Biochemist: The target is a HicA family toxin from a type II toxin-antitoxin system of Hymenobacter, with this sequence: MSQRQKFLAQLLAARNASTLSFLTLCSLLRAMGFAERVRGSHHIYTKEGVEEIINLQPAPGGTVKPYQAKQVREILIRYQLTDHGQDDPES

The binder is a nanobody, numbered sequentially along its chain, and it starts as: QVQLVESGGGLVQAGGSLRLSCAASGITFSDSYMAWYRQDPGKQRALVARIDDGGSTYYDDSVKGRFTISRDNAKNTVHLQMNSLKPEDTAVYYCNAYEIGPNEYYWGQGTQVTVSS

How does it sit?

Structural biologist: All the structures and binding changes here come from computation, not measurement. The nanobody lies across the target's strands and neighbouring loops. Its Y33, Y98 and I100 cover a patch formed by target H42, I44 and I53, with Y98 and I100 also hydrogen-bonding to target N55. In CDR2, D52 pairs with target R37, and D53 with both R37 and R39. Binder L47 and R50 hold target E51, while Y58 and K64 meet target E48.

Biochemist: Take Y98→T in CDR3, where the tyrosine rests on target I53 and hydrogen-bonds to N55. Would that mature affinity?

Structural biologist: No, it erodes predicted affinity, and the mutant has no reliable placement on the target. Threonine is probably too short to cover the surface the ring does. The starting design remains the parent.

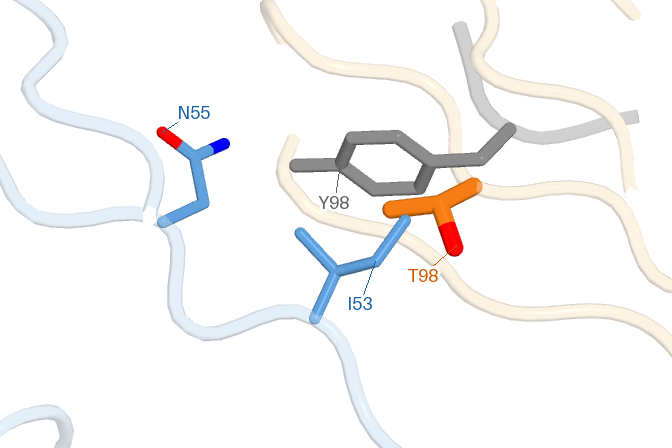
Y98→T beside target I53 and N55, with the old side chain gray, the new one orange and target residues blue. Throughout, dashed lines are the polar contacts of just the one model drawn; the text counts only contacts that most of the models share.

Biochemist: Binder Y33, in CDR1, lies against target I44 and I53, and D52 pairs with target R37. Does Y33→P + D52→G favour binding or disfavour it?

Structural biologist: The prediction strongly disfavours it, leaving the docking uncertain. Proline restricts the backbone and glycine loosens it, so either might disturb the binding surface, but their effects can't be separated.

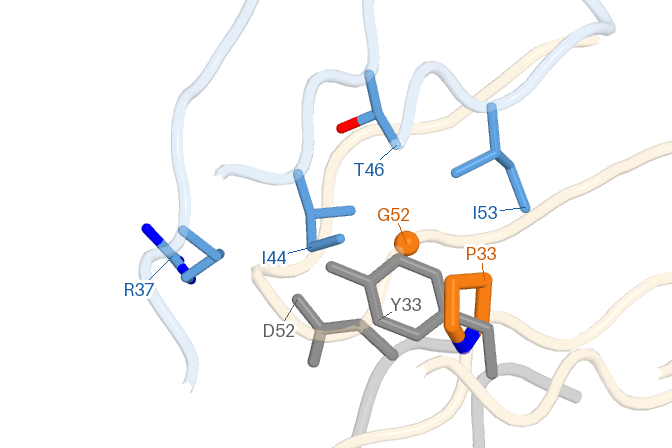
Y33→P + D52→G with target R37, I44, T46 and I53.

Biochemist: What verdict would you give D52→T + G101→S? The aspartate bridges to target R37, and the CDR3 glycine only grazes target H42.

Structural biologist: Neutral; predicted binding is about flat, so the parent stays. T52 makes no lasting contact, and S101 still just brushes H42. Binder D31 now pairs with target R39, while Y33 and Y58 reach target T46, which may offset the lost bridge.

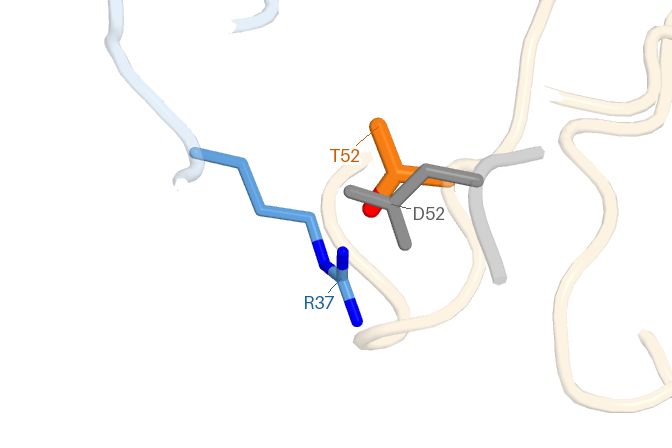
D52→T near target R37.

Biochemist: Binder D53 forms salt bridges with target R37 and R39. Evaluate D53→N: better binder, worse or equivalent?

Structural biologist: Worse in the model, which can't settle on a binding mode. Asparagine keeps roughly the same size but drops the charge, suggesting that these arginines need a negative partner here.

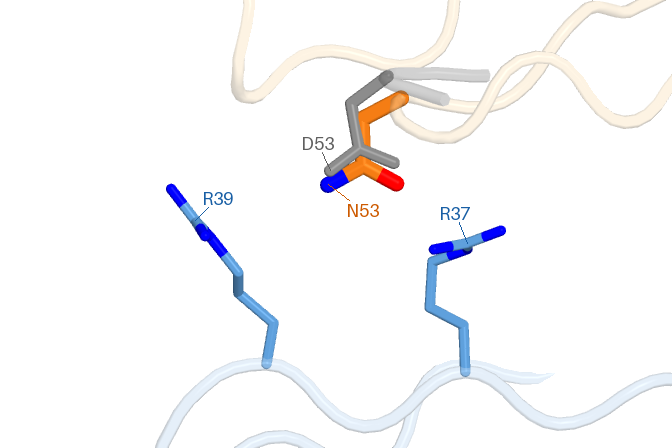
D53→N with target R37 and R39.

Biochemist: In CDR2, R50 hydrogen-bonds to the backbone of target E51 and leans on I53. In CDR3, Y105 hydrogen-bonds to the backbone of that isoleucine. What does R50→T + Y105→F do to the interaction?

Structural biologist: It is predicted to loosen it greatly, with no trustworthy complex emerging. Threonine lacks arginine's reach and phenylalanine lacks the hydroxyl, but this mutant can't tell us which loss matters.

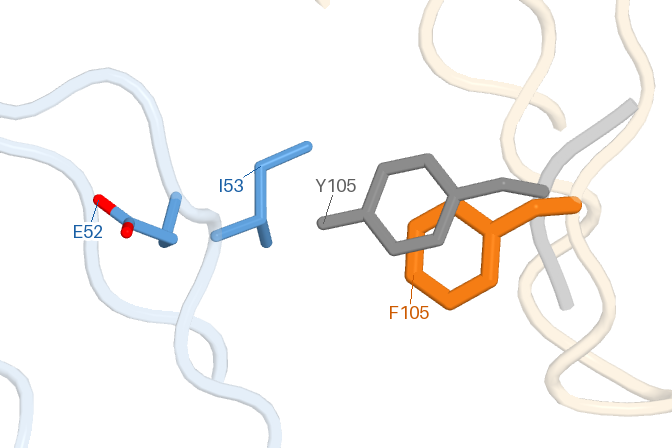
Y105→F laid onto the parent's pose, near target E52 and I53.

Biochemist: Would Y33→D + Y98→F count as affinity-maturing? Binder Y33 covers target I44 and I53, and Y98 meets I53 and hydrogen-bonds to N55.

Structural biologist: Yes, it matures predicted affinity, and this mutant becomes the parent. D33 forms a salt bridge with target R37 while still touching I53. F98 lies against I53 and N55, and binder N103 now hydrogen-bonds to N55. The added acid plausibly suits the arginine, and the tyrosine hydroxyl looks dispensable, though neither replacement can be credited alone.

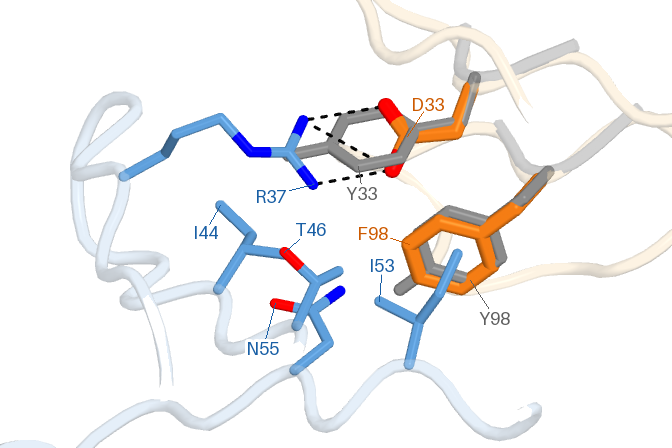
Y33→D + Y98→F with target R37, I44, T46, I53 and N55.

Biochemist: So N103, in CDR3, now nestles against target N55 and hydrogen-bonds to it. Does N103→Y favour binding?

Structural biologist: It heavily disfavours modelled binding, and the pose becomes doubtful. A bulky ring probably can't reproduce the close polar pairing of two asparagines, and may crowd the site.

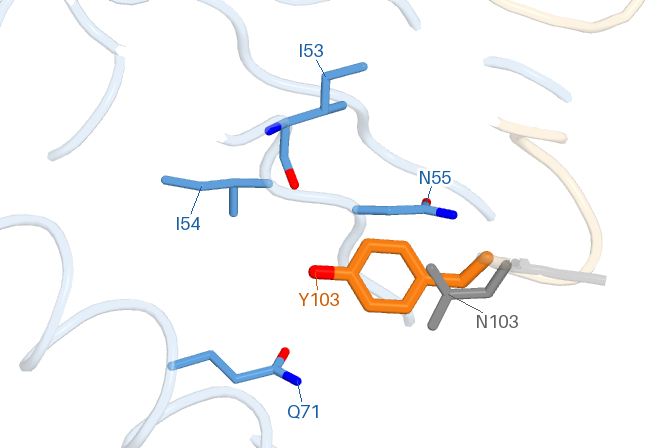
N103→Y laid onto the parent's pose, near target I53, I54, N55 and Q71.

Biochemist: Binder Y58 sits against target E48. I100 touches target R39, H42 and I44, and its backbone hydrogen-bonds to N55. Your verdict on Y58→D + I100→V?

Structural biologist: Unfavourable; predicted binding falls sharply, with no dependable docking. Aspartate would put a negative charge near E48, and valine would fill less space in the CDR3 contact. Either could be responsible.

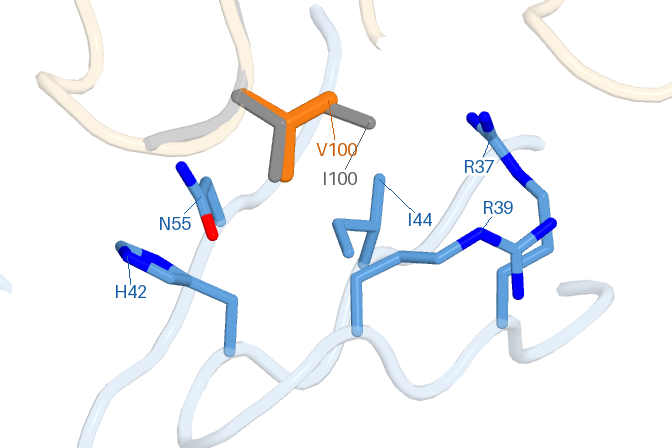
I100→V laid onto the parent's pose, among target R37, R39, H42, I44 and N55.

Biochemist: How would you rate D53→Y + F98→V? The aspartate pairs with target R37 and R39, and the phenylalanine covers target I53 and N55.

Structural biologist: A much worse binder by prediction, and one the model can't place with any assurance. Losing the charge at 53 and losing the ring at 98 each hurt earlier, so both may contribute.

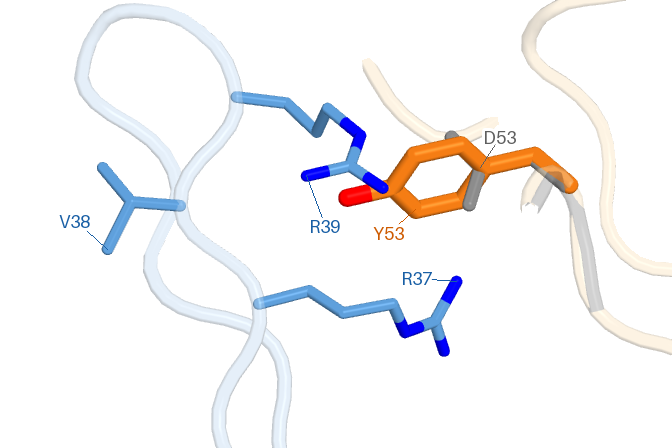
D53→Y laid onto the parent's pose, near target R37, V38 and R39.

Biochemist: Say what I100→T does on its own, given that the isoleucine is tucked against target R39, H42 and I44.

Structural biologist: It severely loosens the modelled interaction, and the arrangement of the pair is left unclear. Threonine is branched like isoleucine but smaller and polar, so I infer that this spot needs hydrophobic bulk.

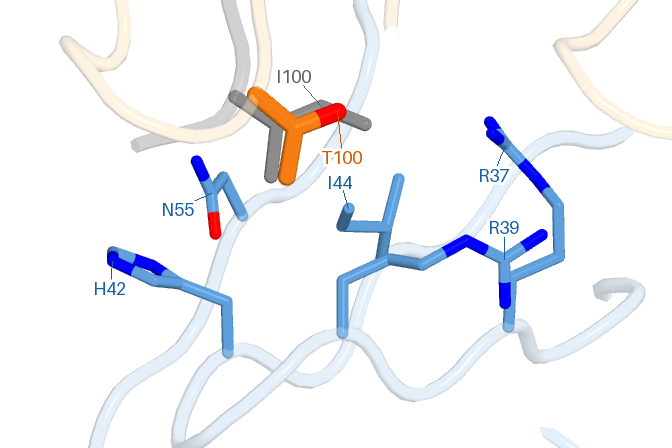
I100→T among target R37, R39, H42, I44 and N55.

Biochemist: Is I100→S + Y105→V an affinity-maturing change? It replaces that same isoleucine and the tyrosine bonded to the backbone of target I53.

Structural biologist: No, computed affinity erodes badly, and no convincing pose appears. Serine offers even less nonpolar surface than threonine, which could be explanation enough. The valine's share is unknown.

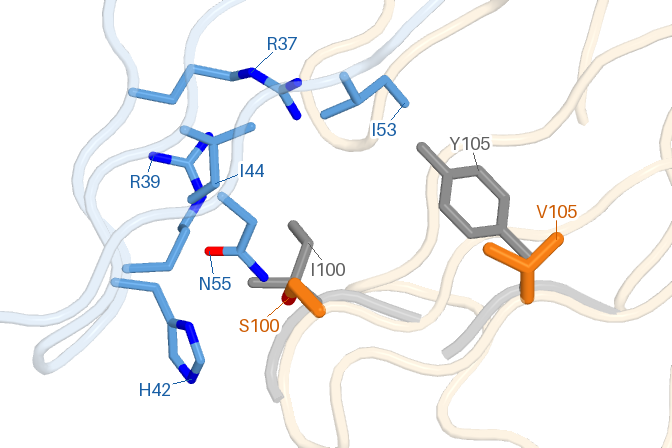
I100→S + Y105→V laid onto the parent's pose, with target R37, R39, H42, I44, I53 and N55.

Biochemist: In this parent, D33 pairs with target R37 and touches I53, and the G101 backbone hydrogen-bonds to target H42. Is binding favoured by D33→I + G101→E?

Structural biologist: It is strongly disfavoured in the prediction. I33 keeps the I53 contact but has no salt bridge, and E101 hardly reaches H42. Binder I100 loses its hold on target H42 and N55, and L47 its hydrogen bond to target E51, although binder D31 picks up R39. Such scattered losses suggest that the whole interface shifts.

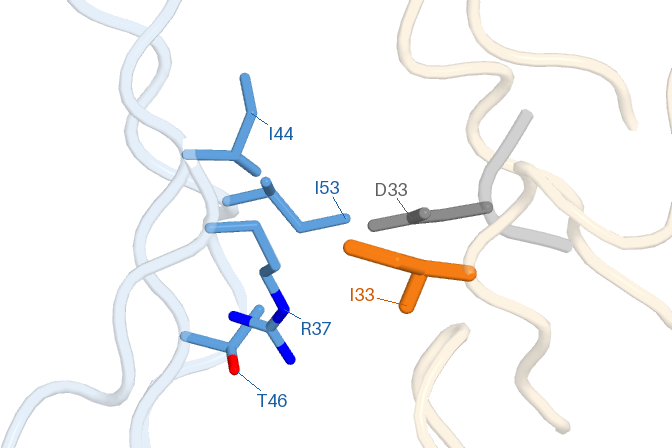
D33→I with target R37, I44, T46 and I53.

Biochemist: What is the verdict on S56→T + Y105→H? The CDR2 serine has no consistent contact, and the tyrosine hydrogen-bonds to the backbone of target I53.

Structural biologist: Favourable; predicted binding goes up, and this is the new parent. Neither T56 nor H105 holds the target steadily, but binder Y58 now rests against target T46 and hydrogen-bonds to it. The benefit may be indirect, through a small change in seating. The Y105 hydrogen bond appears expendable here.

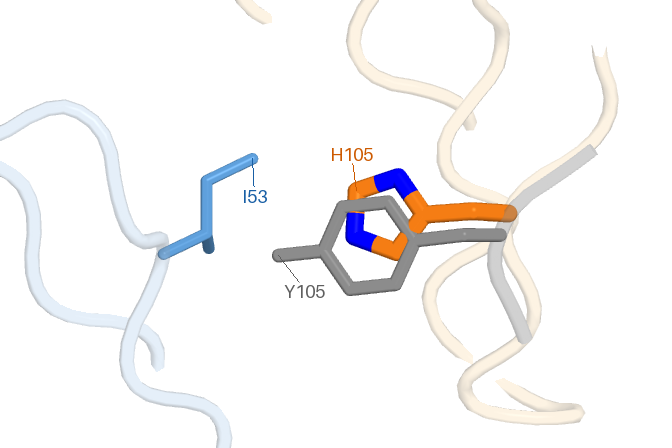
Y105→H near target I53.

Biochemist: Evaluate D33→F + G54→D. Binder D33 meets target R37 and I53, while G54, in CDR2, only skims target R39.

Structural biologist: A far worse binder, as computed. F33 lies against target I44 and I53, and D54 forms a salt bridge with R37. Those contacts look reasonable and don't explain the drop by themselves. An acid at 54 may be no substitute for one at 33, or the loop may need glycine's flexibility.

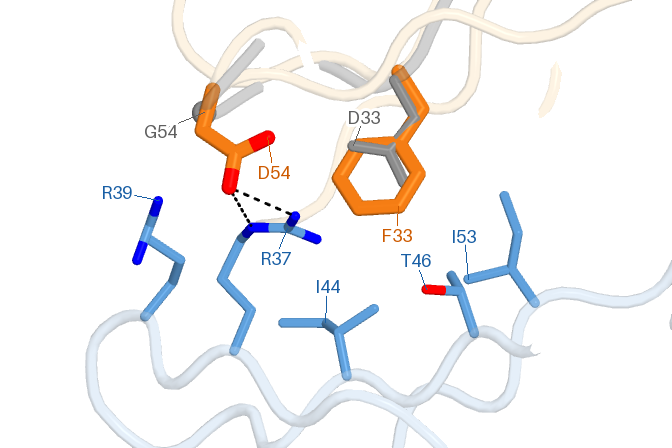
D33→F + G54→D with target R37, R39, I44, T46 and I53.

Biochemist: Binder R50 holds target E51 and I53, and I100 fits against target R39, H42 and I44. How does R50→H + I100→E affect the interaction?

Structural biologist: It loosens the predicted interaction drastically, and the model finds no secure fit. Histidine may fall short of the E51 backbone. Glutamate puts a charge where hydrophobic bulk seems preferred, even with R39 nearby.

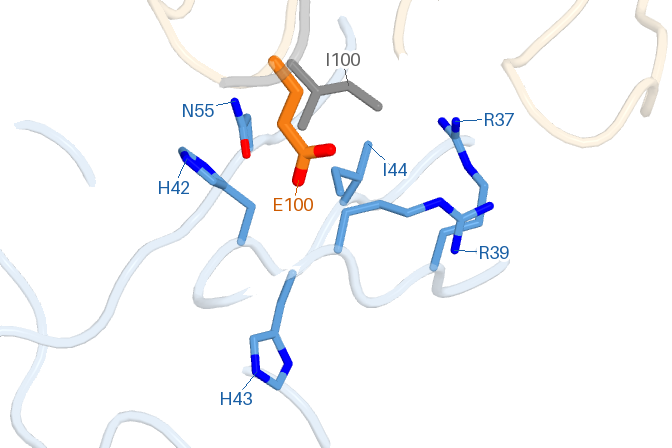
I100→E laid onto the parent's pose, among target R37, R39, H42, H43, I44 and N55.

Biochemist: Would D53→A + G54→T mature affinity? The aspartate bridges to target R37 and R39, and the glycine is at the edge of R39.

Structural biologist: No, expected affinity erodes steeply. A53 and T54 make only glancing contact with R37. Binder D31 pairs with R39, apparently without making up the loss. This fits a need for the charge at 53, though replacing the glycine may also cost something.

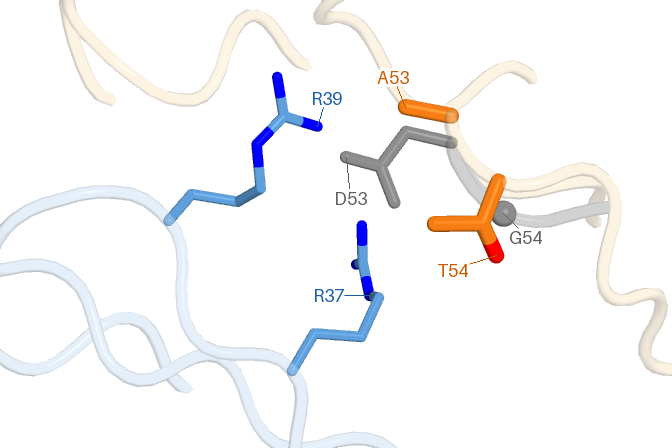
D53→A + G54→T with target R37 and R39.

Biochemist: Binder D52 still lies against target R37 and forms a salt bridge with it. Does D52→T alone favour or disfavour binding?

Structural biologist: It favours predicted binding and is carried into the parent. T52 stays against R37 without the salt bridge. With binder D33 and D53 already serving that arginine, removing a neighbouring acid may ease repulsion among them. The earlier, neutral mutant with T52 lacked D33 and also carried S101, so context could explain the difference.

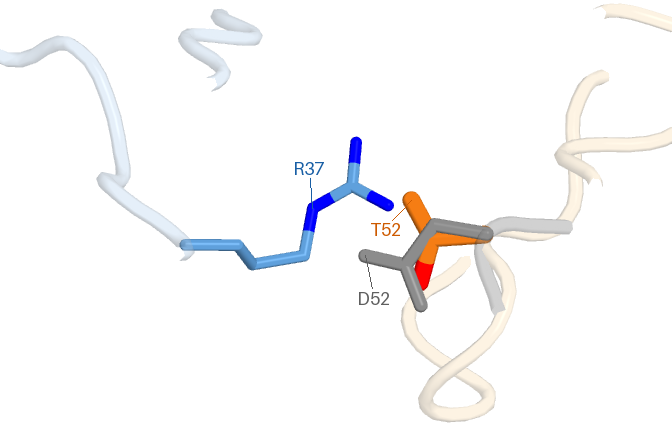
D52→T beside target R37.

Biochemist: P102, in CDR3, makes no persistent contact with the target. What verdict does P102→A get?

Structural biologist: Neutral; modelled binding is roughly unchanged, and the parent keeps its proline. A102 also stays clear of the target. Binder G101 loses its backbone hydrogen bond to target H42, so the loop may move a little, at no evident cost.

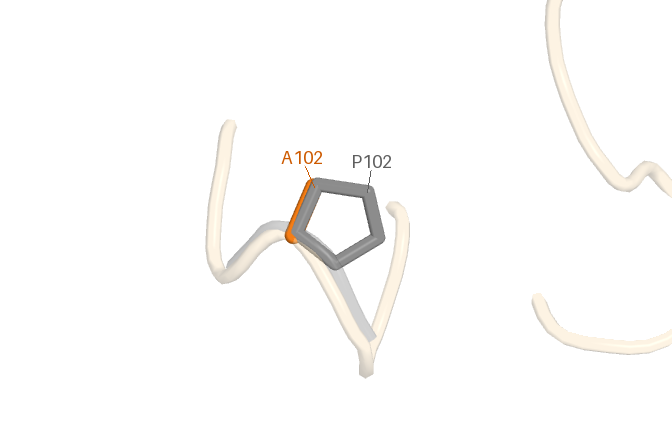
P102→A, with no target residue close enough to be drawn.

Biochemist: Binder S30, in CDR1, has no regular partner, and the G101 backbone hydrogen-bonds to target H42. Is S30→D + G101→S better, worse or equivalent?

Structural biologist: Worse, according to the prediction. D30 finds no steady partner either, and S101 merely grazes H42. Glycine may suit this loop's shape, but the hydrogen bond was just lost without penalty and S101 appeared in a neutral mutant, so the cause is uncertain.

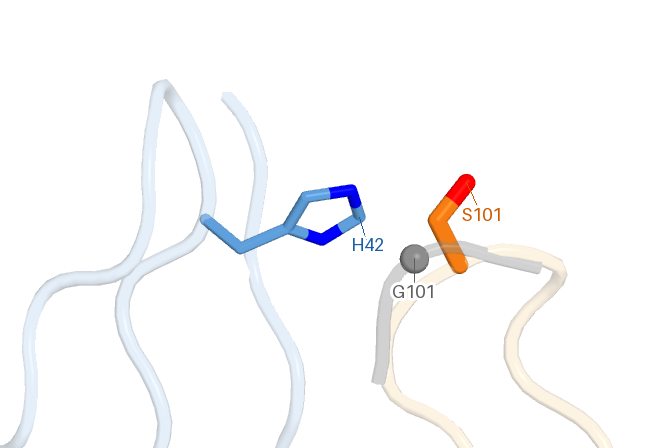
G101→S beside target H42.

Biochemist: Which design comes out best overall?

Structural biologist: The current parent, which carries Y33→D + D52→T + S56→T + Y98→F + Y105→H. It is predicted to bind far better than the starting design, with a confidently modelled interface. Its sequence is: QVQLVESGGGLVQAGGSLRLSCAASGITFSDSDMAWYRQDPGKQRALVARITDGGTTYYDDSVKGRFTISRDNAKNTVHLQMNSLKPEDTAVYYCNAFEIGPNEHYWGQGTQVTVSS

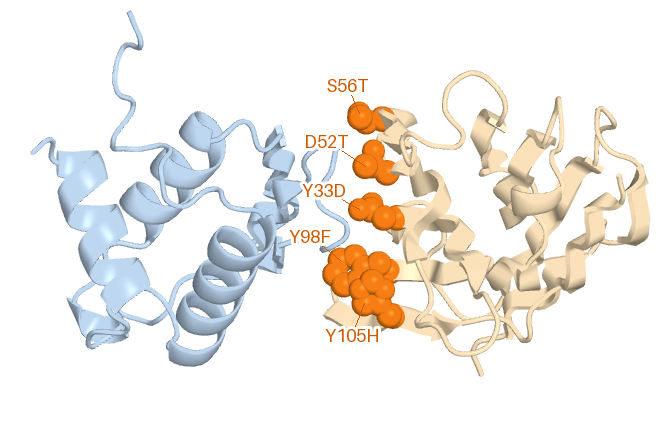
The whole final complex, with the target pale blue, the binder pale orange and side chains that differ from the start as orange spheres.

Biochemist: So what does this target want from a binder?

Structural biologist: The predictions favour well-placed acids facing target R37 and R39: aspartate at binder 53 and, on evidence from paired replacements, at 33, with a neutral threonine at 52. They favour an aromatic ring at 98 over target I53 and N55, isoleucine at 100 against target H42 and I44, and a compact polar asparagine at 103 for N55. The best design also keeps R50 against target E51 and Y58 against T46 to E48, with glycines at 54 and 101, though none of those was changed alone. Binder L47 and K64 add untested framework contacts.

The predictions argue against neutralising 53, shrinking the ring at 98, putting small polar or charged residues at 100, or adding bulk at 103. Nor do they reward every salt bridge, since the design fares better without the one from 52, while position 102 and the target contact at 105 leave room for change.